Nanobody variants against a DUF4326 domain-containing protein from Xylanimonas protaetiae

Target sequence: MPTDVGYVDASAPQRIQLRRTRGWRKPEGAIKVDRTTVWGNPFKVGAVAPAANWPESDPRFSRDGNHTVADAEEAVDLFREMVRRGGWYLCRSYGKPDGQILTVGPMWQPWEPAARLAGHDLACWCPLPEPGEPDHCHAAVLLAIANGGAS

Starting nanobody, numbered sequentially like the target: QVQLQESGGGLVQAGGSLRLSCAASERISSFYAMGWFRQGPGKEREFAAAILLIIDITYYADSVKGRFTISRDNDKNTVYLQMNSLKPDDTAVYYCAAIGLRSYGPVSRLSTYNYWGQGTQVTVSS

Predicted starting complex, target first:
């Protein structure tokens, strides 16, 4: 009987890590959600983004300032906030820290994850988490949106 | 070992309100989802409400939409079910349930849930 927060139902869709190792192939039916697809996370670790991408209640928020994405947890937090805003996020024009703040998105409609991703494993390059630890990959957010409302 | 403890049940007149609480023994941010199921006299356990804790999206059974509201408080490791405009048909044992991380399945399906509370009785009199 599953009693540990690390329990995984093998019949549920899973997050797959893409590999470059010889002989590895993406499982049939799994869908890539990396930055080569419309599903990608625009918030890359180490990149500078407008700090207004954070909620106004967040200490990292700044109306006109920048924030450097510190790690995968911040990257997925920003992706989650983008999704809550209907897929819109802020960037700097031409990628320059002092560029104009521009509003970008959405790359997909709110109904599309359920319609196109439900029931599929989702593949991305992010390392898989240790058992019982959160997955700091945007694919986990997509898995939740795609499958949570199904019947 | 995950434990869920419901509270807040009781007897209430039709049209009244109750708020159920479900306290978890683990941080609720460590779950994919939490939800409420209910079992009325002579009936099978059925879905009432759920929240995807990863992104705060909520789902409700048609029979409770507009009357019930699920919410969370991370600091207290607790999920709430605010039940308004109660009807005699809402009489049931209400069970809190949770789905572990990476079990990405439907929140309205009983078999998706890994952890269950013992239930709290809600009785709505005419």
């Amino acid at each position: 009987m599953p009693t540990d927060v690390g329990y995984v139902d093998a019949s549920a869709p899973q997050r797959i890590q893409l590999r470059r190792t010889r002989g590895w192939r993406k499982p049939e039916g799994a869908i890539k959600v990396d930055r080569t697809t419309v599903w990608g996370n625009p918030f890359k670790v180490g990149a500078v983004a407008p700090a207004a991408n954070w909620p106004e209640s967040d200490p990292r928020f700044s109306r006109d300032g920048n924030h450097t994405v510190a790690d995968a947890e911040e990257a997925v937090d920003l992706f989650r906030e983008m999704v809550r805003r209907g897929g819109w996020y802020l960037c700097r024009s031409y990628g320059k820290p002092d560029g104009q703040i521009l509003t970008v998105g959405p790359m997909w409609q709110p109904w599309e994850p359920a319609a196109r991703l439900a029931g599929h494993d989702l593949a991305c390059w992010c390392p898989l988490p240790e058992p019982g630890e959160p997955d700091h990959c945007h694919a986990a957010v997509l898995l939740a949106i795609a499958n949570g409302g199904a019947s | 070992q995950v434990q869920l403890q419901e509270s807040g049940g009781g007897l209430v007149q039709a049209g009244g309100s109750l708020r159920l609480s479900c306290a978890a023994s683990e941080r609720i941010s460590s779950f994919y989802a939490m939800g409420w199921f209910r079992q009325g006299p002579g009936k099978e356990r059925e879905f009432a409400a759920a929240i995807l804790l990863i992104i705060d999206i909520t789902y409700y059974a048609d029979s409770v939409k507009g009357r019930f509201t699920i919410s969370r408080d991370n600091d207290k490791n607790t999920v709430y079910l605010q039940m308004n405009s109660l009807k005699p048909d809402d009489t049931a044992v209400y069970y809190c349930a949770a789905i572990g991380l990476r079990s990405y399945g439907p929140v309205s399906r009983l078999s998706t849930y890994n952890y269950w509370g013992q239930g709290t009785q809600v009785t709505v009199s005419s």

All structures and outcomes here are computed, so every statement about binding is a prediction, not a measurement.

1. P106R, in the binder's CDR3, scores level with the starting design. Like proline, the arginine lies against target A150, and it adds a backbone-to-backbone hydrogen bond with target N147. Binder R109, however, loses its hydrogen bond to the backbone of target S151. Gain and loss may cancel, and P106 stays.

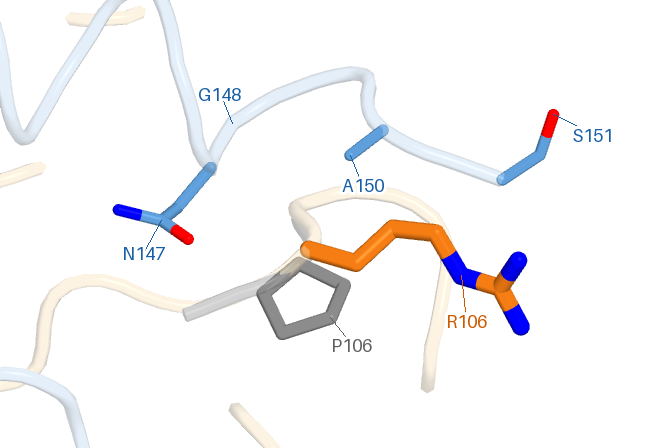
P106R beside target N147, A150 and S151, with the old side chain gray, the new one orange and target residues blue. Here and below, any dashes link polar atoms that lie close in one sampled model; only those that persist from model to model count as bonds in the text.

2. With R102G, also in CDR3, the modelled interface deteriorates sharply. Arginine rests against target P129, whereas glycine makes only a backbone hydrogen bond to target Q14. The pose shifts, and binder I54 loses contact with target A144. Glycine's extra backbone freedom may unsettle the loop. The change is dropped.

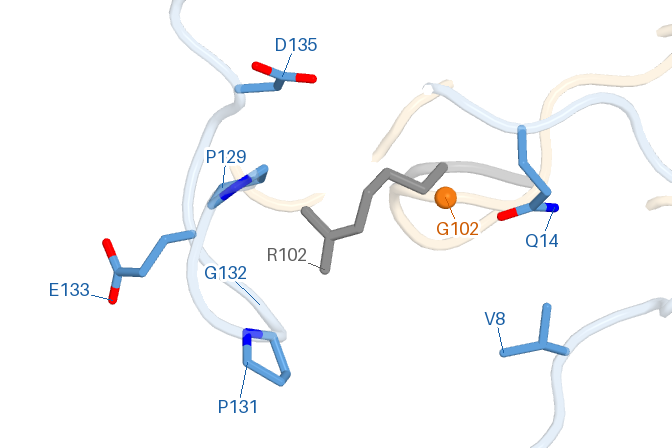
R102G with target Q14, P129 and E133.

3. G100P, in CDR3, scores above the starting design and becomes the best design so far. Glycine has no steady target contact, and proline only grazes target Y7. So light a touch explains little; more plausibly, the proline ring restricts the backbone and holds the loop in a useful shape.

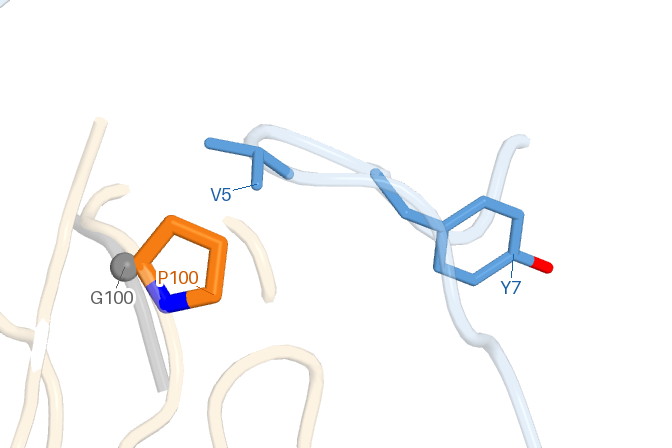
G100P near target V5 and Y7.

4. The CDR2 change I54T scores below the best design so far. Threonine keeps the backbone hydrogen bond to target R80 but gives up isoleucine's contacts with target V141 and A144. These helical residues offer a nonpolar surface, which a shorter, more polar side chain probably covers poorly. I54 is retained.

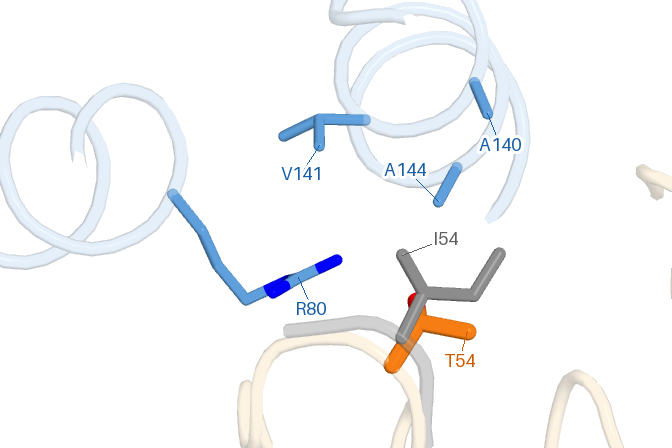
I54T with target R80, V141 and A144.

5. R102A leaves the modelled interface essentially unchanged. In the best design so far, R102 touches target P129 and forms hydrogen bonds through its own backbone to target Q14 and with the backbone of target E133. Alanine makes no steady contact, which suggests that arginine's interactions bring little net benefit. The change is not adopted.

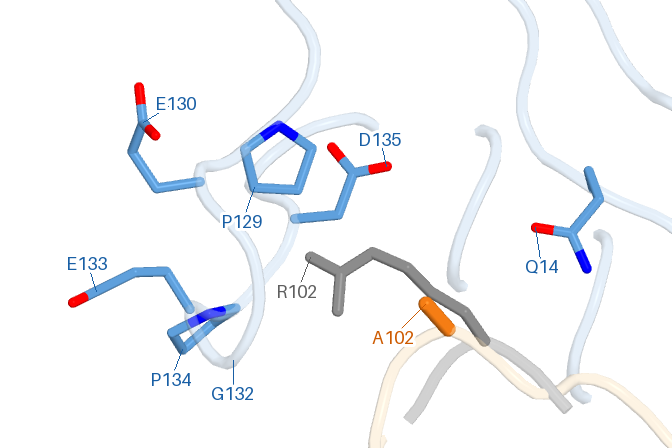
R102A with target Q14, P129 and E133.

6. Back in CDR2, I55T makes the modelled interface deteriorate severely. Isoleucine nestles among target R80, V83, R84 and I145, with a backbone hydrogen bond to R84. The threonine variant cannot be placed reliably, so its contacts are unknown. The likely cost is lost hydrophobic contact with the valine, the isoleucine and the arginines' aliphatic stems. I55 stays.

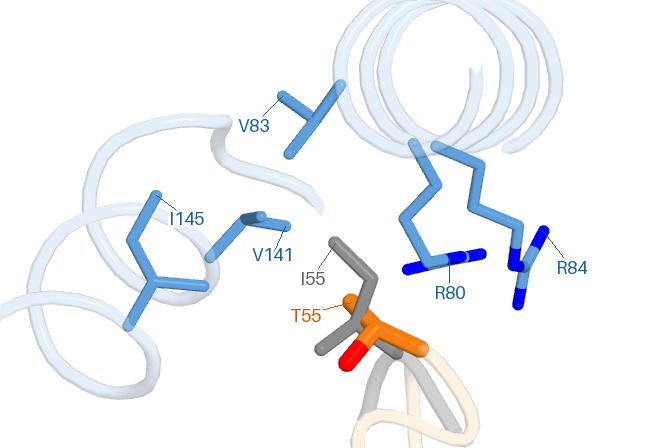
I55T laid onto the earlier design's pose, with target R80, V83, R84 and I145.

7. Y104L, in CDR3, scores far below the best design so far. Tyrosine lies against A140 and L143 on a target helix, while the leucine variant has no dependable pose. Leucine is hydrophobic but shorter, and lacks both the flat ring and the hydroxyl, so hydrophobicity alone seems insufficient here. Y104 is kept.

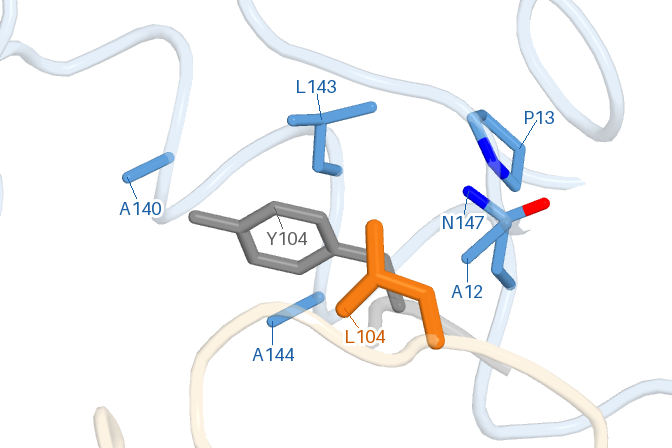
Y104L with target A140, L143 and A144.

8. The modelled interface deteriorates with R102S. Serine preserves the backbone hydrogen bond to target Q14 but loses arginine's contacts with target P129 and E133. Alanine loses those too without penalty, so the contacts do not explain the difference. The change is discarded.

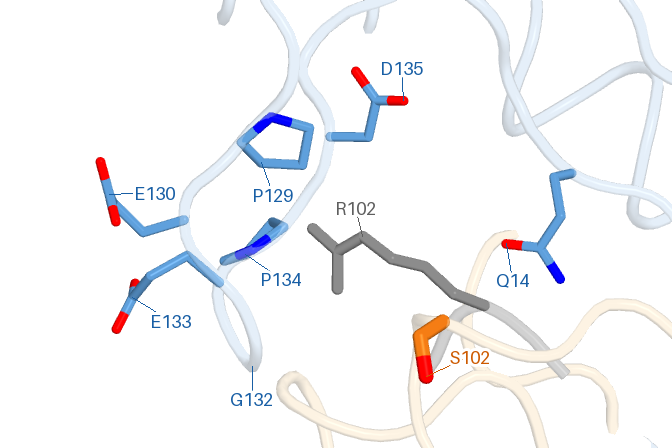
R102S with target Q14, P129 and E133.

9. Y104W scores well below the best design so far, by a wide margin. Tyrosine's fit against target A140 and L143 gives way to a complex too uncertain to interpret. Tryptophan is aromatic, but its larger double ring may not suit the space. Tyrosine remains.

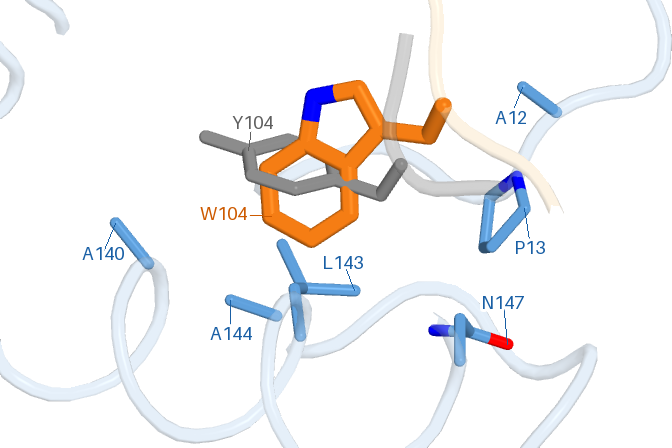
Y104W laid onto the earlier design's pose, with target A140, L143 and N147.

10. For L110V, in CDR3, the modelled interface holds steady. Neither leucine nor valine is in consistent contact with the target, so shortening this side chain apparently costs nothing and offers nothing. L110 stays.

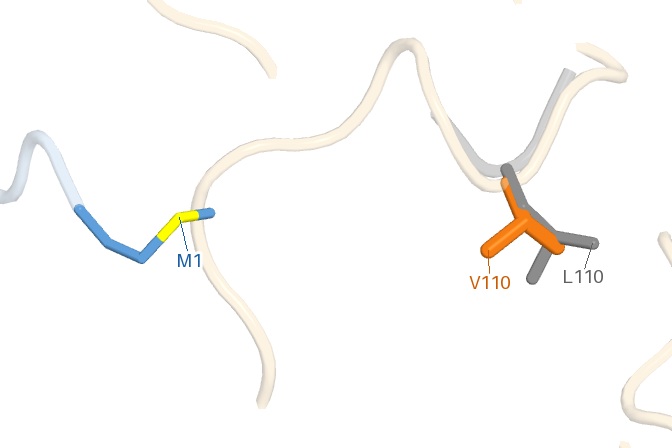
L110V with target M1.

11. Y104F causes the modelled interface to deteriorate greatly. Phenylalanine keeps tyrosine's contact with target L143, leaves A140, and meets P13, A144 and N147. Elsewhere, binder I55 gains target V141 and binder L52 loses target G148. Only the hydroxyl is removed, so it may help position the ring, although no hydrogen bond from it is seen. Touching more residues does not ensure a better fit, and Y104 is retained.

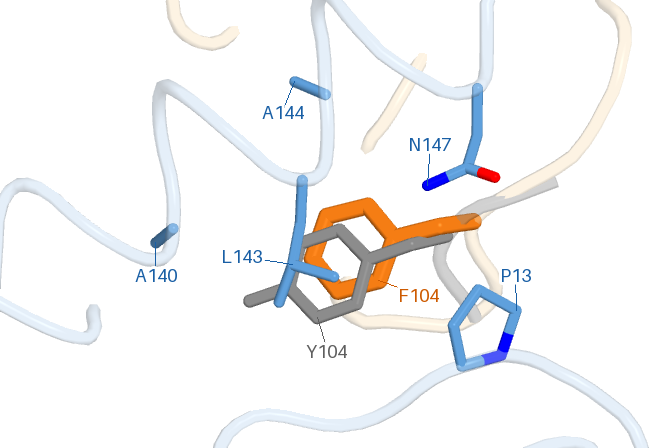
Y104F with target P13, A140, L143, A144 and N147.

12. With R102H the modelled interface improves, and this variant becomes the best design so far. Histidine keeps the contact with target P129 and the hydrogen bond to the backbone of E133. It gives up the bond to Q14 but also settles against P134 and D135. A compact, polar ring probably fits this proline-rich target loop more closely than a long, flexible arginine.

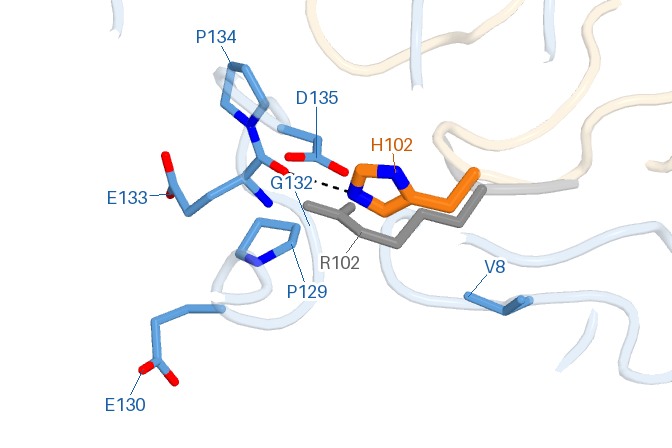
R102H with target P129, E133, P134 and D135.

13. G105V, in CDR3, scores above the best design so far and is carried forward. Glycine only brushes target N147 and G148, whereas valine sits against target A12, and binder I57 now reaches target I145. Binder V2 and Y32 lose hydrogen bonds to the backbones of target T3 and G148, respectively, and binder P100 leaves target Y7. The added nonpolar contact, perhaps with a stiffer loop, appears to outweigh these losses.

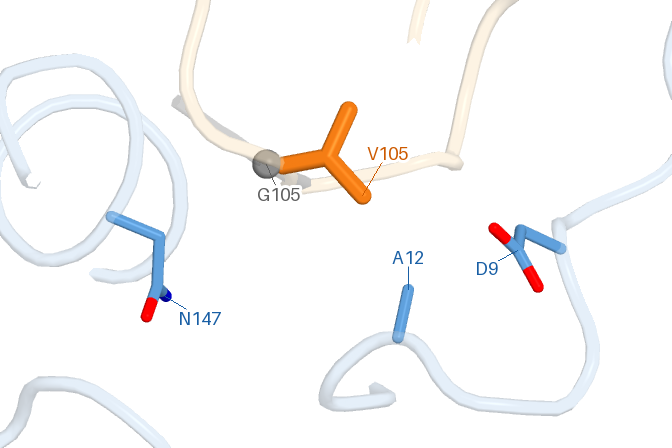
G105V with target D9, A12 and N147.

14. L101I, in CDR3, scores about even with the best design so far. Leucine skims target Y7, V8, G132, E133 and P134, while isoleucine makes firmer contact with G132 alone. Trading diffuse contact for a local one seems to matter little, and L101 stays.

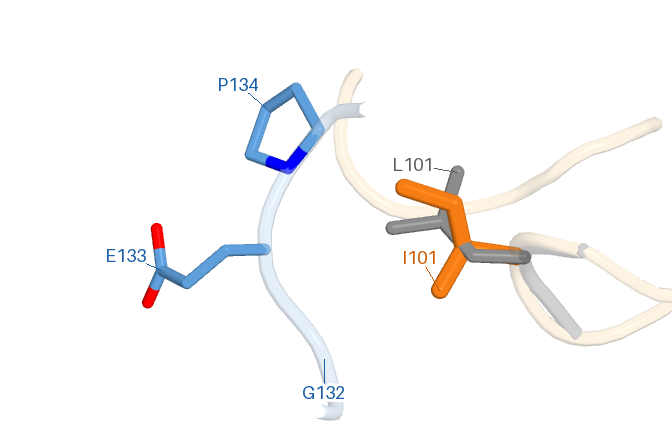
L101I with target G132, E133 and P134.

15. S103V makes no appreciable difference to the modelled interface. This CDR3 serine is only marginally in touch with target D9 and A12, and valine has no steady contact. A nonpolar side chain presumably gains nothing without a surface to cover. The change is not kept.

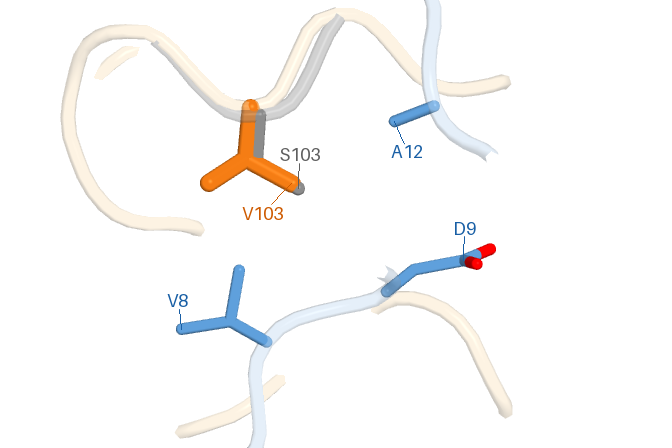
S103V with target V8, D9 and A12.

16. Y104L, now made with H102 and V105 present, scores far below the best design so far. Tyrosine still rests on target A140 and L143, and the leucine variant again yields no trustworthy pose. The gains at nearby positions evidently cannot make up for losing the tyrosine, which stays.

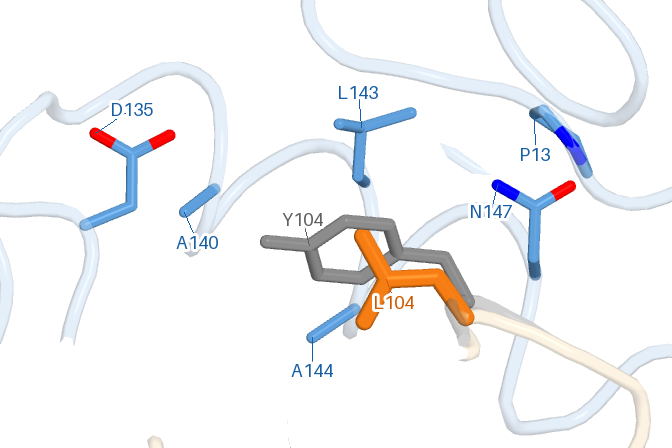
Y104L laid onto the earlier design's pose, with target A140, L143 and N147.

The best design overall is variant 13, combining G100P, R102H and G105V. It scores far above the starting design, and its interface is predicted with confidence.

Final sequence: QVQLQESGGGLVQAGGSLRLSCAASERISSFYAMGWFRQGPGKEREFAAAILLIIDITYYADSVKGRFTISRDNDKNTVYLQMNSLKPDDTAVYYCAAIPLHSYVPVSRLSTYNYWGQGTQVTVSS

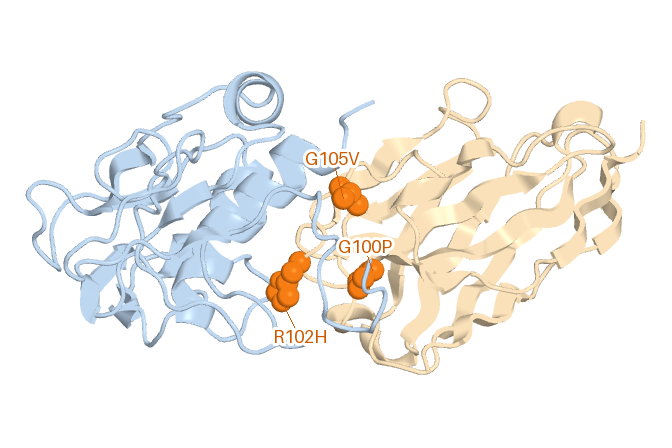
The whole final complex, with the target pale blue, the binder pale orange and the side chains that differ from the start as orange spheres.

For this target, the predictions favor close nonpolar cover of its helical surface. Binder I54 lies over target A140 and V141, and binder I55 over target R80, V83 and I145. Both appear to need a sizeable hydrophobic side chain, since threonine is costly, especially at 55. Binder position 104, against target A140 and L143, calls for tyrosine: leucine, tryptophan and even phenylalanine all score far below it.

Around this core, the predictions favor histidine at binder position 102 for the target loop from P129 to D135, valine at 105 against target A12, and proline at 100, probably for loop shape. Serine and glycine are best avoided at 102, while the changes tried at 101, 103, 106 and 110 make little difference.

The final model also has a salt bridge from binder D56 to target R84, a backbone hydrogen bond between binder V107 and target G148, and contacts from binder Y32, L52, I57 and Y59 along the target stretch from A144 to G149. No variant changes these binder residues, so their individual worth is unknown.